Interviewer: The binder covers a mostly helical patch of the target, where aromatic side chains lie among glutamates and polar residues. The target is a DUF1871 domain-containing protein from Priestia, and the binder is a nanobody.

Target sequence: MKGQQWSTRFNDVKETIQSIIYTWNPLSLHASEEYEYEATWILPMVYKVENVESLAIEITDILNQSFNSTLIKEECIGIAQQIWEQIRE

Starting nanobody: ELQLVESGGGLVQAGGSLTVSCAASGDTSSLGAMGWSRQAPGKERELVAEISRGGRTRYADTVKGRFTISRDNAKNTLYLQMNSLKPEDTAMYYCAARTNRNGYPTVHWGQGTQVTVSG

The predicted pose of the binder on its target:
């Protein structure tokens, strides 16, 4: 049985972003849902920015502001590319 | 260990205003961003607003212009001022906080406070 293959809901896009970030898990959190706030803020940026580098900048800012962390854009490029490819392209 | 306790929920008429608060206690030295989520019966939890340690705010579109998040870092207390309340704002409101203790980030949730908006 193929449970979720036909989902088109907005929350499914948010959960996709959560899953991509959690697979990398730069902050060593215990569950994908713990990135929910960050995925919520990242989602509109995927459609607002013009390229992957700009998306990486936004992701870096969002994670660092939330967790008072010190990630840099270069660390976020890979997940920005994955998000871009799955969501925007 | 960090603890979050919400208060200020209650019954309010549509069009009215209400402020909910969240007091953080315990190990508050590592607090990062704080925020509010809400969950109505039978619906998924949704993020409402977030404020960073430095005061940068973000809002869900459904509350933008009506709700104001703020924090008092000296008291470690988070606030959500809710104006122009609608029946669809009825939900359990949960406080959340991010921490980063010596490079070990964690996420914390409160137990929630009920807001009920009657029309």
């Amino acid at each position: 049985m193929k449970g979720q293959q036909w989902s088109t809901r907005f929350n499914d896009v948010k959960e996709t972003i959560q899953s991509i970030i959690y697979t990398w898990n730069p902050l060593s959190l215990h569950a994908s849902e713990e990135y929910e706030y960050e995925a919520t803020w990242i989602l509109p940026m995927v459609y607002k920015v013009e390229n992957v580098e700009s998306l990486a900048i936004e992701i870096t800012d969002i994670l660092n502001q939330s967790f008072n962390s010190t990630l840099i854009k270069e660390e976020c490029i890979g997940i920005a590319q994955q998000i871009w490819e799955q969501i925007r392209e | 260990e960090l603890q979050l306790v919400e208060s200020g929920g209650g019954l309010v008429q549509a069009g009215g205003s209400l402020t909910v608060s969240c007091a953080a206690s315990g190990d508050t030295s590592s607090l990062g961003a704080m925020g509010w989520s809400r969950q109505a019966p039978g619906k998924e939890r949704e993020l409402v607003a977030e404020i960073s340690r430095g005061g940068r705010t973000r809002y869900a579109d459904t509350v933008k212009g009506r709700f104001t998040i703020s924090r008092d870092n000296a008291k470690n207390t988070l606030y959500l001022q809710m104006n122009s309340l609608k029946p669809e704002d009825t939900a359990m409101y949960y406080c959340a906080a991010r921490t980063n203790r010596n490079g070990y980030p964690t996420v914390h949730w409160g137990q929630g406070t009920q807001v009920t908006v009657s029309g």

How do they meet?

Designer: Every structure and outcome here is computed, not measured. Numbering runs sequentially along each chain, without an antibody scheme. The nanobody's framework and CDR2 cover target Tyr37 and Trp41, CDR1 meets target Ser66, and CDR3 gathers around target Phe67.

Interviewer: The first candidate carries the binder mutations p.Gly32Leu, p.Arg53Tyr and p.Tyr59Glu. Is their effect on affinity positive, negative or null?

Designer: Negative, by prediction. Gly32 in CDR1 and Arg53 and Tyr59 in CDR2 only graze target Ser66, Asn68 and Trp41, respectively. The candidate has no reliable pose, and such light contacts don't explain the decline.

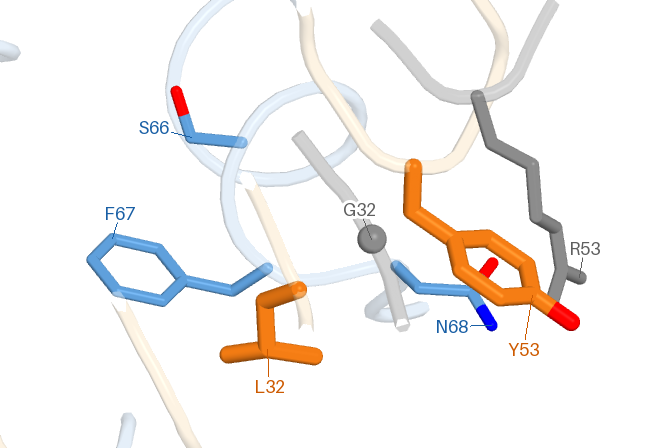
Binder mutations p.Gly32Leu and p.Arg53Tyr near target Ser66, Phe67 and Asn68, with old side chains gray, new ones orange and target residues blue. These views use one predicted model apiece and draw its polar contacts as dashes; the text goes by what most predictions agree on, which may be fewer bonds.

Interviewer: How would you characterise the impact of p.Arg53Thr and p.Val107Thr on the bound state?

Designer: It is predicted to be destabilised. Val107 in CDR3 rests against target Leu29, Glu34 and Phe67. Threonine has a similar shape, but its hydroxyl may suit that partly greasy spot poorly. The new contacts are uncertain, and the change at 53 could contribute.

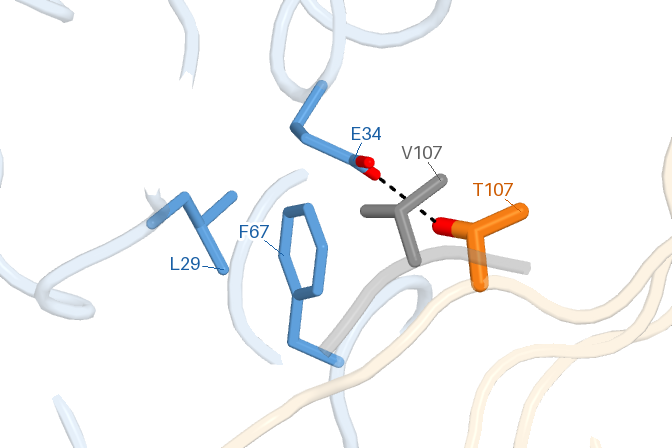
Binder p.Val107Thr beside target Leu29, Glu34 and Phe67.

Interviewer: Does the nanobody bind better with p.Glu50Leu and p.Arg98Gly?

Designer: No, worse in the model. Glu50 in CDR2 lies against target Tyr37 and hydrogen-bonds to Trp41. Arg98 in CDR3 forms a salt bridge with target Glu38, bonds to the Glu34 backbone, and leans on Tyr37, Ser66 and Phe67. Neither replacement can make those polar contacts, which may be why no clear pose emerges.

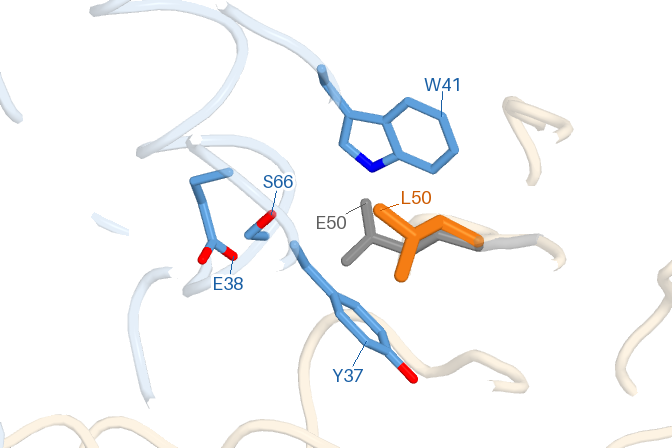
Binder p.Glu50Leu, laid onto the earlier pose, near target Tyr37, Glu38 and Trp41.

Interviewer: Do p.Gly32Arg and p.Ser52Thr disrupt association with the target?

Designer: Yes, association is predicted to suffer. Ser52 in CDR2 touches and hydrogen-bonds to target Gln65. Threonine keeps a hydroxyl, whereas arginine at 32 adds considerable bulk near target Ser66. Crowding is plausible, but the candidate can't be placed well enough to tell.

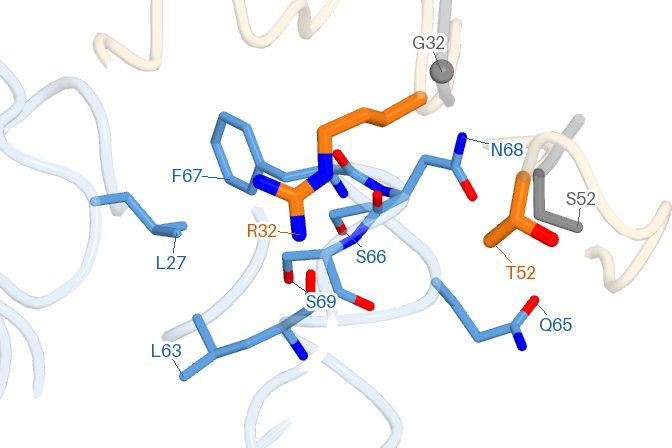
Binder p.Gly32Arg and p.Ser52Thr, laid onto the earlier pose, near target Gln65, Ser66 and Phe67.

Interviewer: Do p.Arg58Gln, p.Arg98Leu and p.Asn100Glu make it a less effective binder?

Designer: Yes, it is expected to be less effective, with no settled pose. Arg58 in CDR2 lies on target Trp41 and pairs with Asp61, while Asn100 in CDR3 bonds to the target's Phe67 backbone. Removing two salt-bridging arginines and adding a carboxylate probably suits this acidic surface badly.

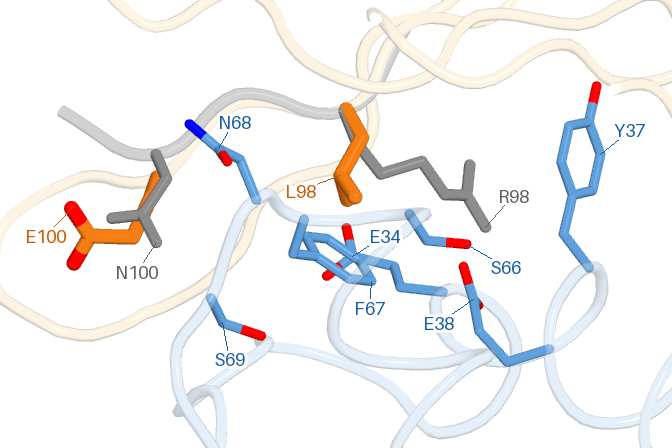
Binder p.Arg98Leu and p.Asn100Glu, laid onto the earlier pose, near target Glu34, Glu38 and Phe67.

Interviewer: Which way do p.Ser52Met, p.Arg58Gln and p.Asn100Leu move affinity, if at all?

Designer: The computed effect is negative, so the starting sequence remains the working design. The original side chains make polar contacts with target Gln65, Asp61 and the Phe67 backbone. Losing these could explain it, although the replacements' positions are unresolved.

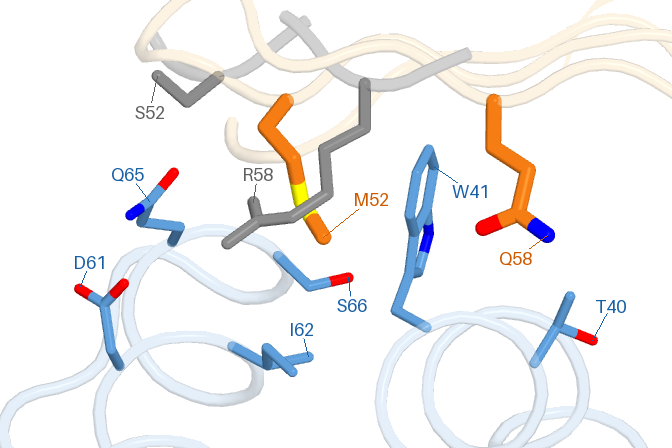
Binder p.Ser52Met and p.Arg58Gln near target Trp41, Asp61 and Gln65.

Interviewer: What do p.Ser52Thr and p.Pro105Phe do to the bound state?

Designer: It is greatly stabilised in the prediction, and this becomes the working design. Pro105 in CDR3 contacts target Leu27 and Phe67; phenylalanine keeps both and also reaches Ser69. Binder Thr52 stays against target Gln65 without the hydrogen bond. Elsewhere, binder Asn100 shifts its bond from the backbone of target Phe67 to that of Asn68, and framework Arg45 loses its salt bridge with target Glu36. The aromatic ring probably covers the hydrophobic patch more fully, though neither mutation is tested alone.

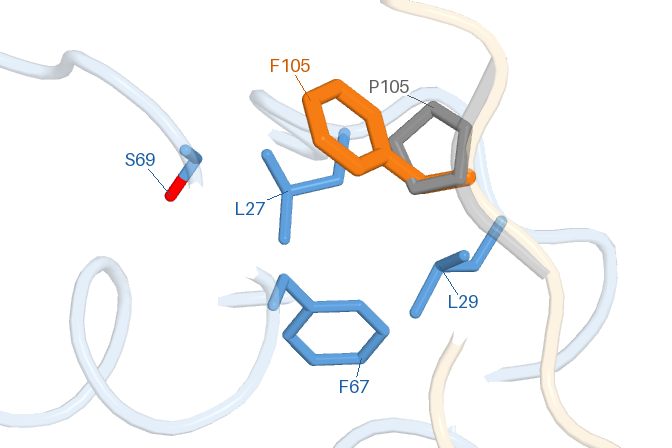
Binder p.Pro105Phe beside target Leu27, Leu29, Phe67 and Ser69.

Interviewer: Does that design bind better with p.Thr28Ile, p.Thr52Gly and p.Arg56Asn?

Designer: No, predicted binding is far worse. Gly52 hardly reaches target Gln65, and Asn56 in CDR2 merely brushes it, giving up arginine's salt bridge with target Asp61. Position 28 in CDR1 has no lasting contact either way. Binder Arg45 regains its salt bridge, but binder Leu31 loses a backbone hydrogen bond to target Asn68. Lost packing at 52 may be part of the cost.

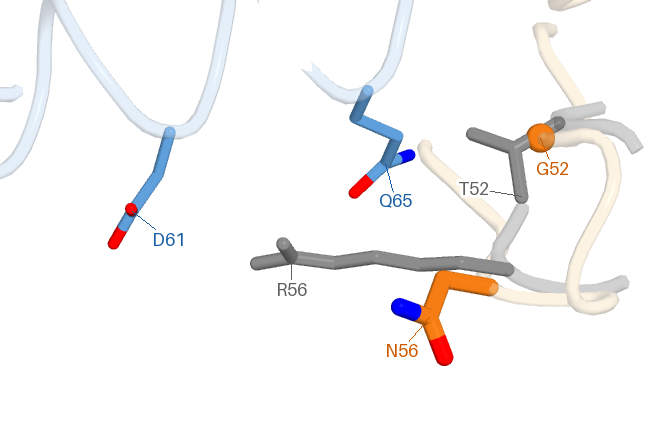
Binder p.Arg56Asn and p.Thr52Gly near target Asp61 and Gln65.

Interviewer: Is association disrupted by p.Gly35Arg and p.Arg56Lys?

Designer: Yes, severely, according to the model, which finds no dependable pose. Lysine keeps the charge that pairs with target Asp61. Gly35 in CDR1, however, sits just within reach of target Tyr37, so I suspect there is too little room for arginine.

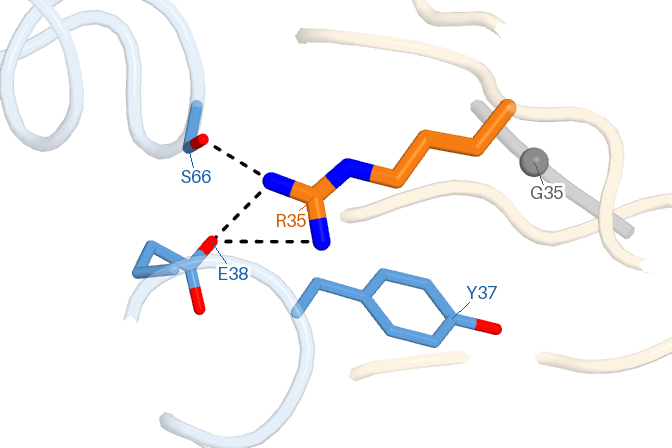
Binder p.Gly35Arg near target Tyr37, Glu38 and Ser66.

Interviewer: Is the binder less effective with p.Thr52Ala, p.Arg98Tyr and p.Thr99Ile?

Designer: Yes, it is predicted to be much less effective. Tyrosine cannot replace Arg98's salt bridge with target Glu38, and alanine offers target Gln65 less surface. Thr99 in CDR3 only skims target Phe67. With the new arrangement uncertain, the changes at 98 and 52 are only suspects.

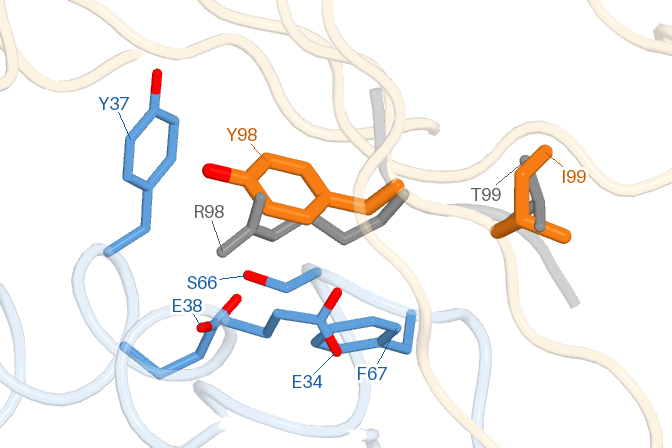
Binder p.Arg98Tyr and p.Thr99Ile, laid onto the earlier pose, near target Tyr37, Glu38 and Phe67.

Interviewer: Is the effect of p.Glu50Arg and p.Tyr59Phe on affinity positive, negative or null?

Designer: Strongly negative, as computed, with no convincing placement. Binder Glu50 sits near target Glu38, so reversing its charge might look attractive. But it also fits against target Tyr37 and accepts a hydrogen bond from Trp41, which may matter more than the repulsion. Losing the hydroxyl of binder Tyr59 could also count.

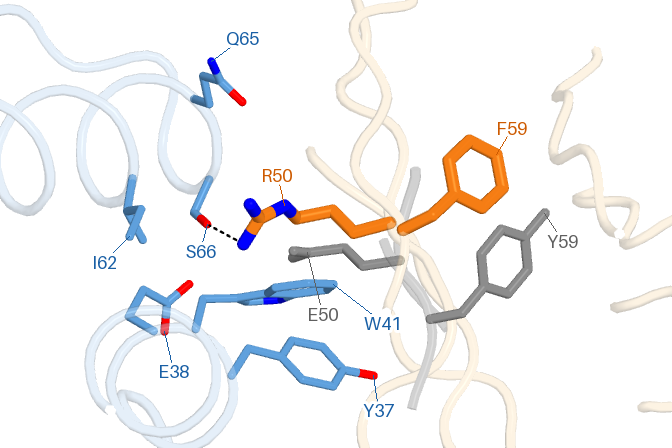
Binder p.Glu50Arg and p.Tyr59Phe near target Tyr37, Glu38 and Trp41.

Interviewer: How does the bound state respond to p.Ala33Leu, p.Asn100Asp and p.Phe105Ile?

Designer: It is heavily destabilised in the model, leaving the new contacts unknown. Ala33 in CDR1 nestles against target Ser66, their backbones hydrogen-bonded, and leucine may push them apart. Aspartate puts a charge where Asn100 bonds to the target's Asn68 backbone, and isoleucine removes the ring lying on target Leu27, Phe67 and Ser69. Any of these could be responsible.

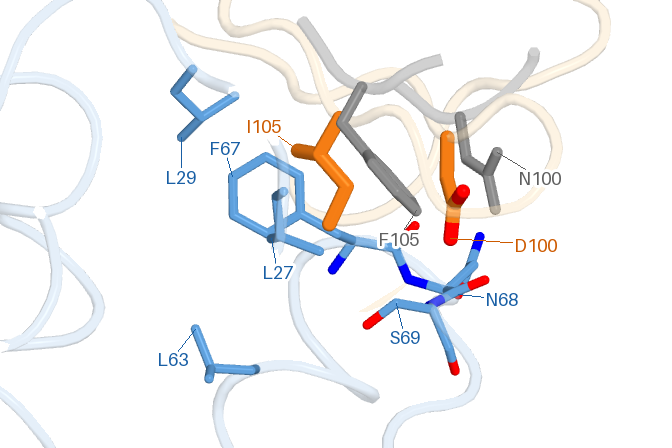
Binder p.Phe105Ile and p.Asn100Asp, laid onto the earlier pose, near target Leu27, Phe67 and Asn68.

Interviewer: Does the nanobody bind better with p.Ser29Phe, p.Arg53His and p.Arg56Asn?

Designer: Yes, predicted binding is better, and all three join the working design. Asn56 exchanges the salt bridge with target Asp61 for a hydrogen bond to Gln65. His53, like the arginine, only grazes target Asn68, and position 29 in CDR1 has no persistent contact before or after. Asn56 lacks that bond in the candidate with Gly52, so Thr52 may help it form. Still, the gain can't be assigned to one mutation.

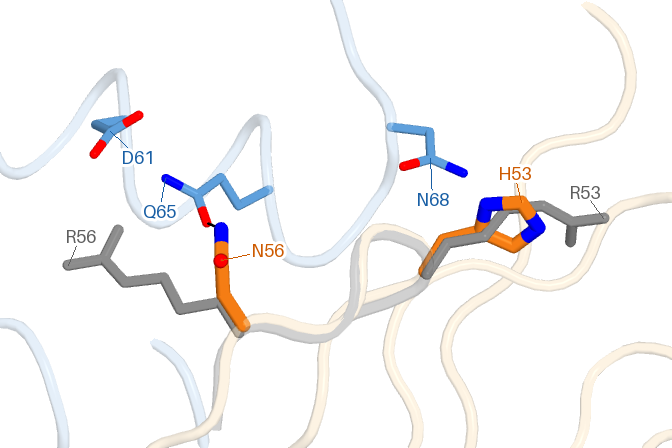
Binder p.Arg56Asn and p.Arg53His near target Asp61, Gln65 and Asn68.

Interviewer: Do p.Asn56Arg and p.Phe105Pro disrupt association?

Designer: Yes, the predicted disruption is large, and the pose becomes unclear. Both restore starting residues, removing the asparagine bonded to target Gln65 and the ring on Leu27, Phe67 and Ser69. Since Arg56 is tolerated in the previous working design, I infer that losing Phe105 matters more.

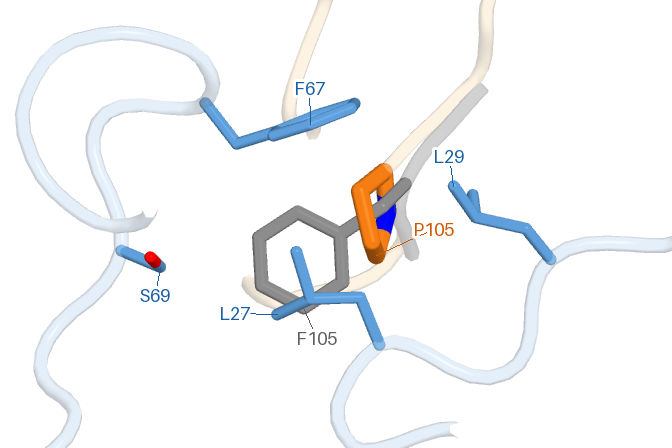
Binder p.Phe105Pro beside target Leu27, Phe67 and Ser69.

Interviewer: Do p.Arg58Ile and p.Arg98Ser render the binder less effective?

Designer: Yes, far less effective by prediction, without a trustworthy pose. In the working design, Arg58 rests on target Trp41, and branched isoleucine may fit differently. Serine at 98 is uncharged and probably too short to span target Glu34, Glu38 and Phe67 as arginine does.

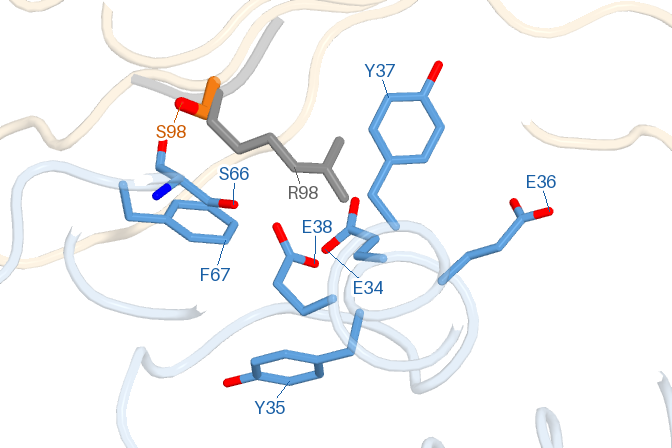
Binder p.Arg98Ser, laid onto the earlier pose, near target Glu34, Tyr37, Glu38 and Phe67.

Interviewer: What effect do p.Ala96Arg, p.Asn100Tyr and p.Val107Phe have on affinity?

Designer: A large negative one is predicted. All three enlarge CDR3 residues already in contact: Ala96 with target Tyr37, Asn100 with the target's Asn68 backbone, and Val107 with target Glu34 and Phe67. Overfilling is a reasonable guess, though there is no firm pose to confirm it.

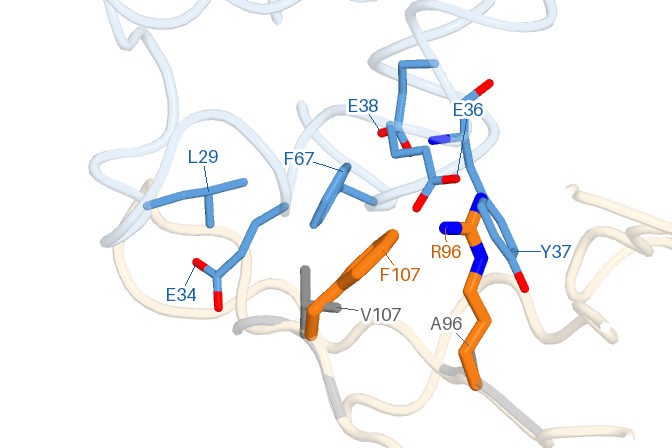
Binder p.Val107Phe and p.Ala96Arg, laid onto the earlier pose, near target Glu34, Tyr37 and Phe67.

Interviewer: How would you characterise the bound state with p.Asn56Val and p.Val107Lys?

Designer: Markedly destabilised, as modelled, with the new contacts undetermined. Valine at 56 cannot make asparagine's hydrogen bond to target Gln65. Lysine at 107 could in principle pair with target Glu34, but its charge may be costly beside target Phe67.

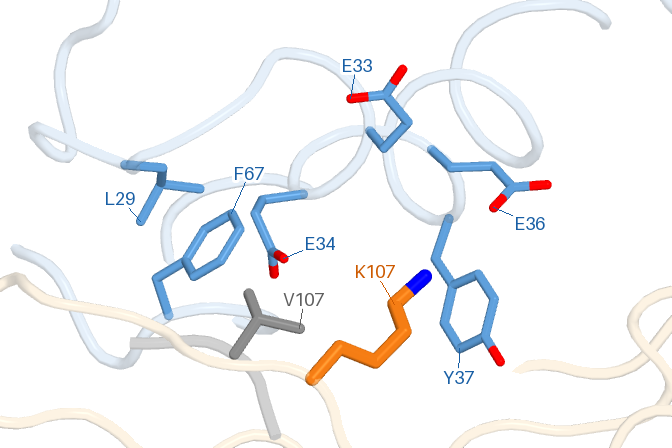
Binder p.Val107Lys near target Leu29, Glu34 and Phe67.

Interviewer: Which design comes out best overall?

Designer: The one carrying p.Ser29Phe, p.Ser52Thr, p.Arg53His, p.Arg56Asn and p.Pro105Phe. It is predicted to bind far better than the start, with moderate confidence in its interface.

Final sequence: ELQLVESGGGLVQAGGSLTVSCAASGDTFSLGAMGWSRQAPGKERELVAEITHGGNTRYADTVKGRFTISRDNAKNTLYLQMNSLKPEDTAMYYCAARTNRNGYFTVHWGQGTQVTVSG

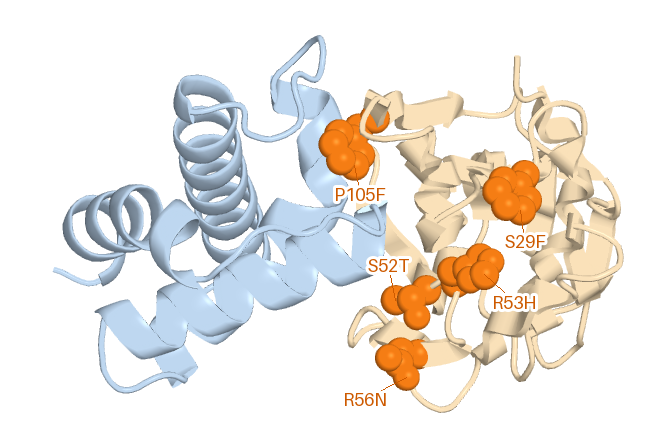
The whole final complex, with the target pale blue, the binder pale orange and side chains that differ from the start as orange spheres.

Interviewer: What does this target want from a binder?

Designer: The predictions favor an aromatic ring at binder position 105 over target Leu27 and Phe67, with a compact valine nearby at 107. They favor arginine at 98, pairing with target Glu38 while lying against Tyr37 and Phe67, and glutamate at 50, bonded to target Trp41. Along the polar edge, they favor binder Thr52 and Asn56 together at target Gln65, and binder Asn100 at the target's Asn68 backbone. Binder Ser37, Leu47, Arg58 and Trp109 complete the cover over target Tyr37 and Trp41.

They disfavor candidates that add bulk at binder positions 32, 33, 35 or 96, put an acid at 100, or replace Glu50, Arg98 or Val107. Because every candidate combines mutations, each of these preferences is an inference.